User: A tryptophan on a helix marks this site on a Pseudomonas pyridoxamine 5'-phosphate oxidase family protein.

Target: MIEITADMEVIIKQAILSSVVTFNENGTPNVSLKASLTVVSGGLYFIDIASPQTILNLRLNPAVEINVIDITQRRGYRFKGRALILLSNEDEFLVIANWVRAANGPEHPVHHVIKIEATSITPLLSPARVYGQSSSKSK

Starting nanobody: QVQLVESGGGLVQAGGSLRLSCAASGFTSSSKLMAWYRQAPGKEREWVAAIQWSDGDTKYADSVKGRFTISRDNAKNTVYLQMNSLKPEDTAVYYCYVFDRRGYWGQGTQVTVSA

Folding the sequences together gives this model.
């Protein structure tokens, strides 16, 4: 399994939003913004409250991509993989739901907990970030 | 082999304090999550507090925020629950829990808070 590194956890915490990409039945892309991407016990998860198209798509095709970017550092990660929709009576669901409710309040709805089994993780780096640091002049 | 050993429960008057300990053995991963749950008679087991081993991040149930503190000792692979300002409604069996790919439960330690 691909390891979730400490730097990835930092970036996820610093990012406000992540983009969750799924496939519609007709093969076109669907993108949902999630504030709930989190790492717990080395696992990668998000919570769904009100994205019915994302859940429908994942039930038909579990392929998923997630992009997370720290705008201040101008870097992030692309996670590609497969989504698992956890059952609400599983220990894993309950652990993640409790962790999320502690941040958002005990009445925070947790309709679905989605685990991401990453098959590929790619750094997202702005080329301008690298080259812009070495250039102080604009023409 | 995984083992969880809780200690520190007992009888205390309202307003008092107790410190629970849970020593974990058989875990080698630094990515585990350790938590405390409690179960009062006739009620479902409820989550109390948790700590991520990797970075020390902590979360608390609203009912215990400001009164309970979860902490860790990395060298001893031990988690603590410092319980202050105890109330009779805190009376329960307190269970240590570790999540590391799957859940592991301790045997529980009784906490009784008298009026």
């Amino acid at each position: 399994m691909i390891e979730i590194t400490a730097d990835m956890e930092v970036i996820i915490k610093q990012a406000i939003l992540s983009s969750v990409v799924t496939f519609n039945e007709n093969g076109t892309p669907n993108v949902s913004l999630k504030a709930s991407l989190t790492v717990v016990s080395g696992g990668l998860y998000f919570i769904d409250i009100a994205s019915p198209q994302t859940i429908l798509n994942l039930r038909l095709n579990p392929a998923v991509e997630i992009n997370v970017i720290d705008i201040t550092q101008r870097r992030g990660y692309r996670f590609k993989g497969r989504a698992l929709i956890l059952l609400s009576n599983e220990d894993e669901f309950l652990v993640i739901a409790n962790w999320v409710r502690a941040a958002n309040g005990p009445e925070h709805p947790v309709h679905h907990v989605i685990k991401i089994e990453a098959t590929s993780i790619t750094p997202l780096l702005s080329p301008a970030r690298v080259y812009g640091q070495s250039s102080s002049k604009s023409k | 082999q995984v083992q969880l050993v809780e200690s520190g429960g007992g009888l205390v008057q309202a307003g008092g304090s107790l410190r629970l300990s849970c020593a974990a053995s058989g875990f080698t991963s630094s990515s585990k999550l350790m938590a405390w749950y409690r179960q009062a008679p006739g009620k479902e087991r409820e989550w109390v507090a948790a700590i991520q081993w990797s970075d020390g991040d902590t979360k608390y149930a609203d009912s215990v925020k400001g009164r309970f503190t979860i902490s860790r000792d990395n060298a001893k692979n031990t988690v603590y629950l410092q319980m202050n300002s105890l109330k009779p409604e805190d009376t329960a069996v307190y269970y240590c829990y570790v999540f590391d790919r799957r859940g592991y439960w301790g045997q529980g330690t009784q906490v009784t808070v008298s009026a």

How do they meet?

Model: All structures and outcomes here are computed, and none is measured. Numbered sequentially along each chain, the nanobody's Leu33, Ala50, Gln52, Asp57 and Lys59 surround that tryptophan, target Trp99. Its CDR3 loop lies against target Glu92 and Val95.

User: Is the D55R mutant a poorer binder than the starting parent?

Model: Yes, it is predicted to be poorer. In CDR2, Asp55 pairs with target Lys13 but sits near the like-charged Glu9. Arginine pairs with Glu9 instead, possibly at the cost of bringing positive charge near Lys13.

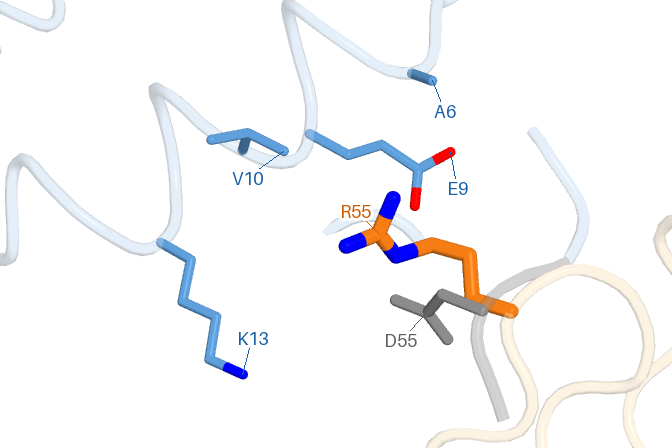
D55R near target Glu9 and Lys13, with the old side chain gray, the new one orange and target residues blue. Only one of the repeated predictions is pictured each time, with dashes for its possible hydrogen bonds; the discussion ignores those that don't recur across predictions.

User: Would L33Y disrupt binding?

Model: No, it enhances predicted binding, and this mutant becomes the parent. Both side chains at this CDR1 position touch target Val40, Val95 and Trp99, but the larger ring probably fills that hydrophobic patch better. Framework Asp62 meanwhile loses contact with target Pro106.

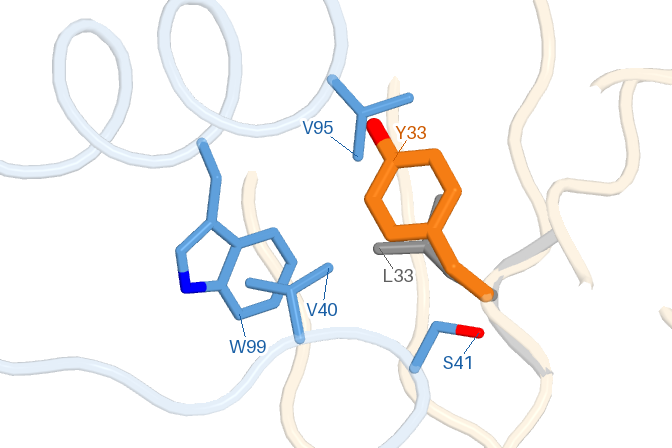
L33Y among target Val40, Val95 and Trp99.

User: Does the K59R mutant bind more tightly than the parent?

Model: Yes, more tightly in the model, so it is carried forward. Arginine keeps this CDR2 position's contacts with target Trp99, Ala102 and Ala103 and adds a hydrogen bond to the Trp99 backbone, which may explain the gain. Binder Ser31 also settles against target Ser41.

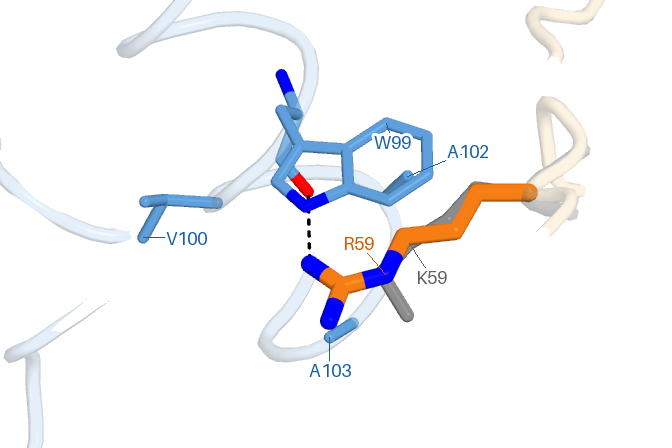
K59R beside target Trp99, Ala102 and Ala103.

User: Is S31T/K32N/Q52W/R102A a poorer binder?

Model: Yes, far poorer by prediction, with no reliable placement on the target. The parent's Gln52 hydrogen-bonds to the backbone of target Val39 and Ser41, an arrangement bulky tryptophan is unlikely to reproduce. Binder Ser31 also bonds to Ser41, Lys32 grazes it and Arg102 has no stable contact, but blame cannot be divided among them.

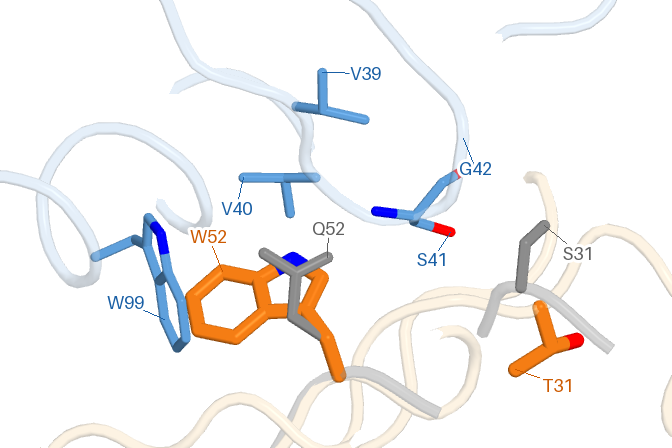
Q52W and S31T laid onto the parent's pose, near target Val39, Ser41 and Trp99.

User: Would D55L/Y97F/F99R/R102F disrupt binding?

Model: Yes, binding is expected to weaken. In CDR3, Arg99 gains a salt bridge to target Glu92 but gives up phenylalanine's contacts with Ser41, Asp91 and Val95. Phe97 still meets target Val95, and Phe102 stays unengaged. Leu55 trades the bridge to target Lys13 for packing against Glu9 and Val10. Binder Ser54 gains a hydrogen bond to Glu9, while Ser31 loses its bond to Ser41. Losing the ring at binder position 99 is a plausible cause, though not an isolated one.

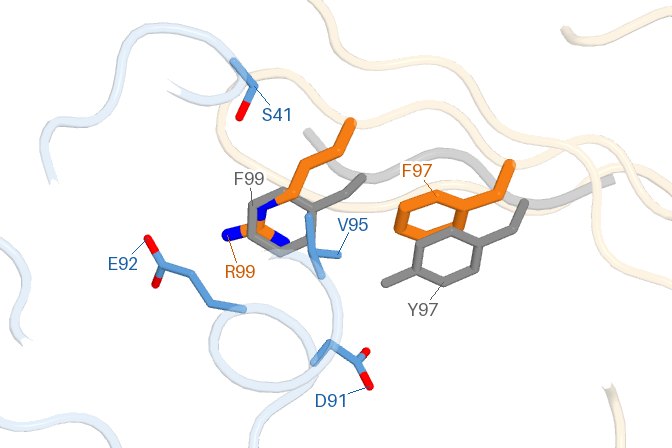
F99R and Y97F near target Ser41, Glu92 and Val95.

User: Does S31R bind more tightly?

Model: No, about as tightly in the prediction, so serine stays. This CDR1 arginine keeps the backbone bond to target Ser41, pairs with Glu3, bonds to the Ile4 backbone and touches Gly42. The contacts do not explain why no gain follows.

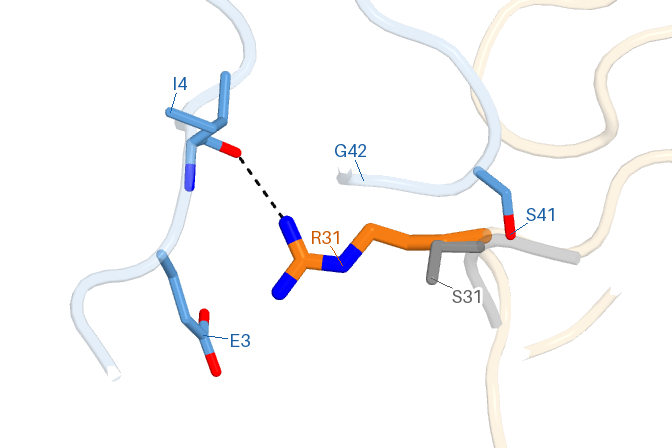
S31R with target Glu3, Ile4, Ser41 and Gly42.

User: Is R59M a poorer binder than the parent?

Model: Yes, it is predicted to be much poorer, and its docking is uncertain. Methionine is long but uncharged, and cannot donate arginine's hydrogen bond to the target Trp99 backbone. Since lysine also supports a bound structure, a positive, polar tip seems to matter.

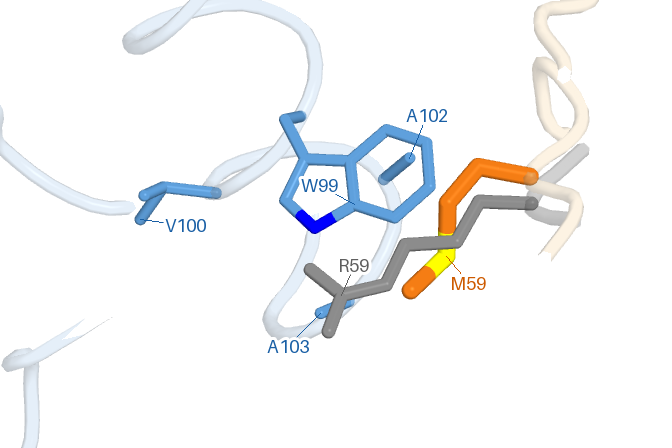
R59M near target Trp99, Ala102 and Ala103.

User: Would S31N/D55Y/T58E/R59Q disrupt binding?

Model: Yes, modelled binding is badly disrupted, leaving no dependable structure. The mutant removes Arg59's charge and Asp55's bridge to target Lys13, and alters Ser31 and the marginal contact Thr58. Losing Arg59 could suffice, given R59M, but the other mutations may contribute.

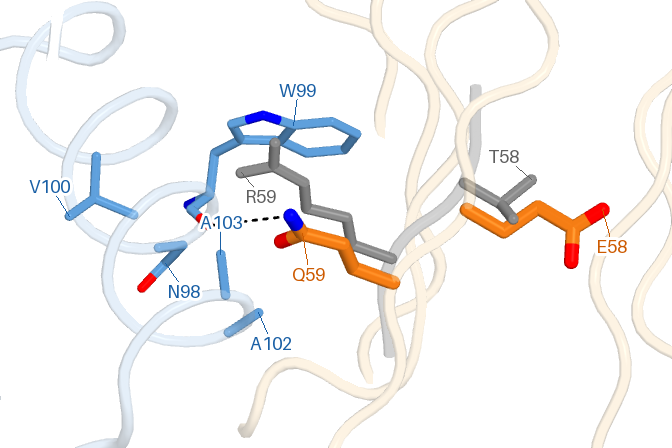
R59Q and T58E near target Asn98, Trp99 and Ala102.

User: Does S31K/K32Y/Y33T/Q52R bind more tightly?

Model: No, far less tightly by computation, with no clear docking position. Threonine probably underfills Tyr33's hydrophobic patch, and arginine may not fit where Gln52 meets the target backbone. Neither effect is separable from the mutations at binder positions 31 and 32.

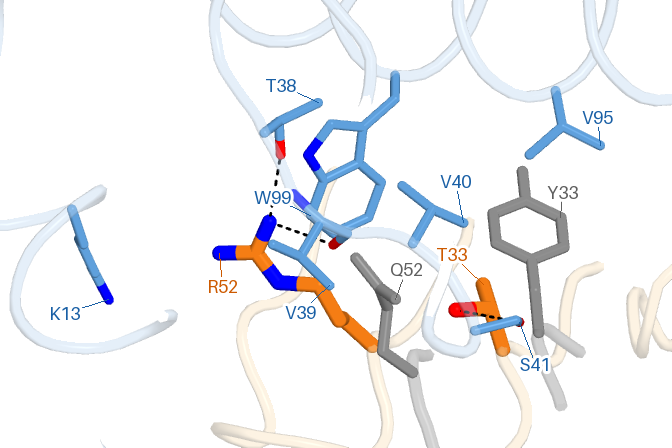
Q52R and Y33T among target Val39, Val40, Val95 and Trp99.

User: Is D57W a poorer binder?

Model: Yes, poorer in the model. Asp57 in CDR2 rests against target Trp99 and forms a salt bridge with Lys13. Tryptophan touches both, but its packing apparently cannot replace the charge pair.

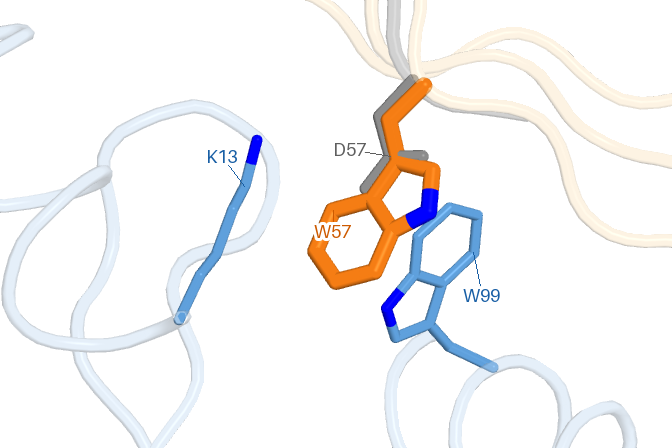
D57W beside target Lys13 and Trp99.

User: Would S30N/D55S/F99W/G103P disrupt binding?

Model: No, predicted binding improves, making this the parent. The binder's new Trp99 keeps the backbone bond to target Ser41 and spreads a larger ring over Asp91, Glu92 and Val95. Pro103 leans on target Asp91, replacing glycine's backbone hydrogen bond. Ser55 gives up the bridge to target Lys13 but removes a like charge near Glu9, and Asn30 makes no lasting contact. No single mutation can be credited.

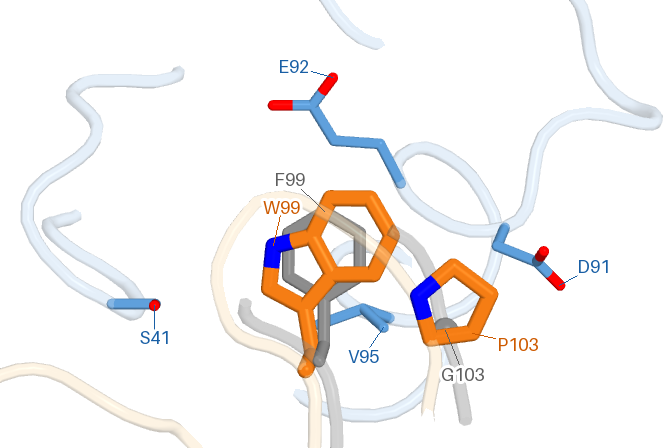
F99W and G103P with target Ser41, Asp91, Glu92 and Val95.

User: Does Y33H bind more tightly than this parent?

Model: No, it is predicted to bind far less tightly. Histidine still touches target Val40, Val95 and Trp99, so the contacts alone do not explain the drop. Its small, polar ring may suit this hydrophobic patch less well than either tyrosine or leucine.

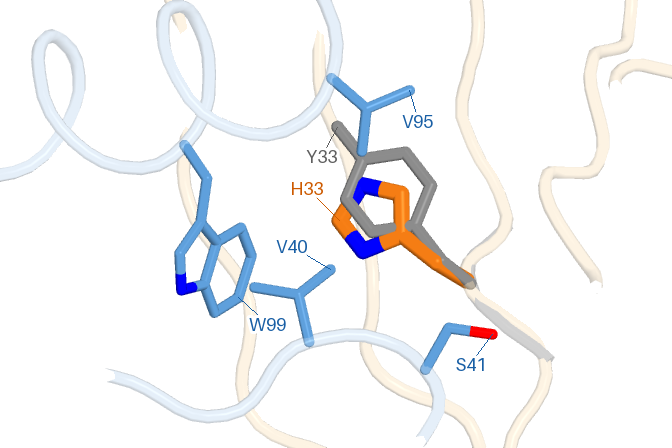
Y33H among target Val40, Val95 and Trp99.

User: Is the nanobody's W99N mutant a poorer binder?

Model: Yes, much poorer by prediction, and it cannot be placed reliably. Small, polar asparagine probably cannot cover target Asp91, Glu92 and Val95 as tryptophan and phenylalanine do.

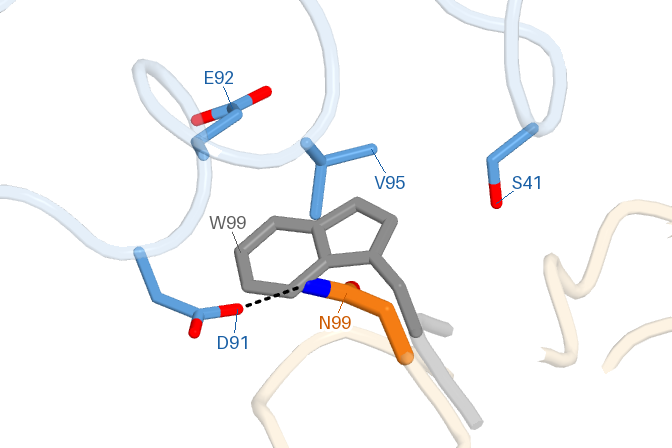
Binder W99N near target Asp91, Glu92 and Val95.

User: Would Q52S disrupt binding?

Model: Yes, computed binding falls sharply, with no trustworthy bound structure. Serine can form hydrogen bonds, but is probably too short to reach the backbone of target Val39 and Ser41 while lying against Val40 and Trp99, as glutamine does.

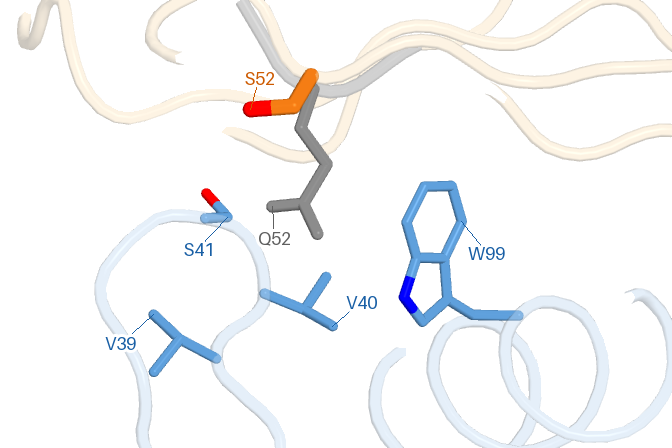
Q52S laid onto the parent's pose, near target Val39, Val40, Ser41 and Trp99.

User: Does S31G/Y33R/Q52R/Y97F bind more tightly?

Model: No, far less tightly in the model, and its placement is unresolved. Arginines would put charge into Tyr33's hydrophobic patch and disturb Gln52's hydrogen bonds. Both positions are sensitive on their own, though effects from Gly31 and Phe97 cannot be excluded.

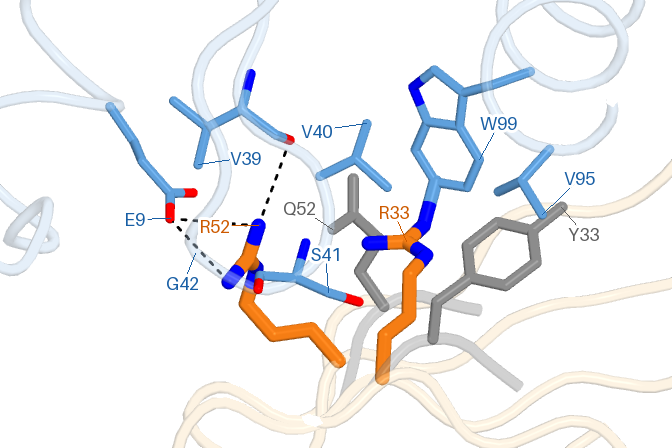
Y33R and Q52R near target Val39, Val40, Ser41, Val95 and Trp99.

User: Which design is best overall?

Model: The one carrying S30N/L33Y/D55S/K59R/F99W/G103P, which has a confidently modelled interface and is predicted to bind far better than the start.

Final nanobody: QVQLVESGGGLVQAGGSLRLSCAASGFTSNSKYMAWYRQAPGKEREWVAAIQWSSGDTRYADSVKGRFTISRDNAKNTVYLQMNSLKPEDTAVYYCYVWDRRPYWGQGTQVTVSA

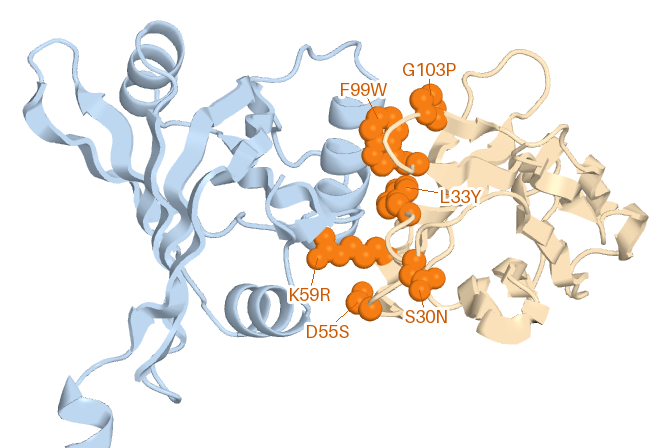
The final complex, with the target pale blue, the binder pale orange and side chains that differ from the start as orange spheres.

User: What does this target want from a binder?

Model: The predictions favor large aromatics at binder positions 33 and 99: tyrosine against target Val40, Val95 and Trp99, and tryptophan or phenylalanine over Asp91, Glu92 and Val95. They favor long hydrogen-bonding side chains, Gln52 and Arg59, that reach the target backbone, and Asp57 opposite target Lys13. Framework Tyr37, Trp47 and Lys65 add contacts around target Asn98 and Ala102, though no mutant tests them.

Binder position 31 tolerates arginine, and 55 accepts serine alongside other mutations. The predictions disfavor arginine at 55, small polar residues at 33 or 99, shortening Gln52, and replacing the charge at 57 or 59 with a hydrophobic side chain.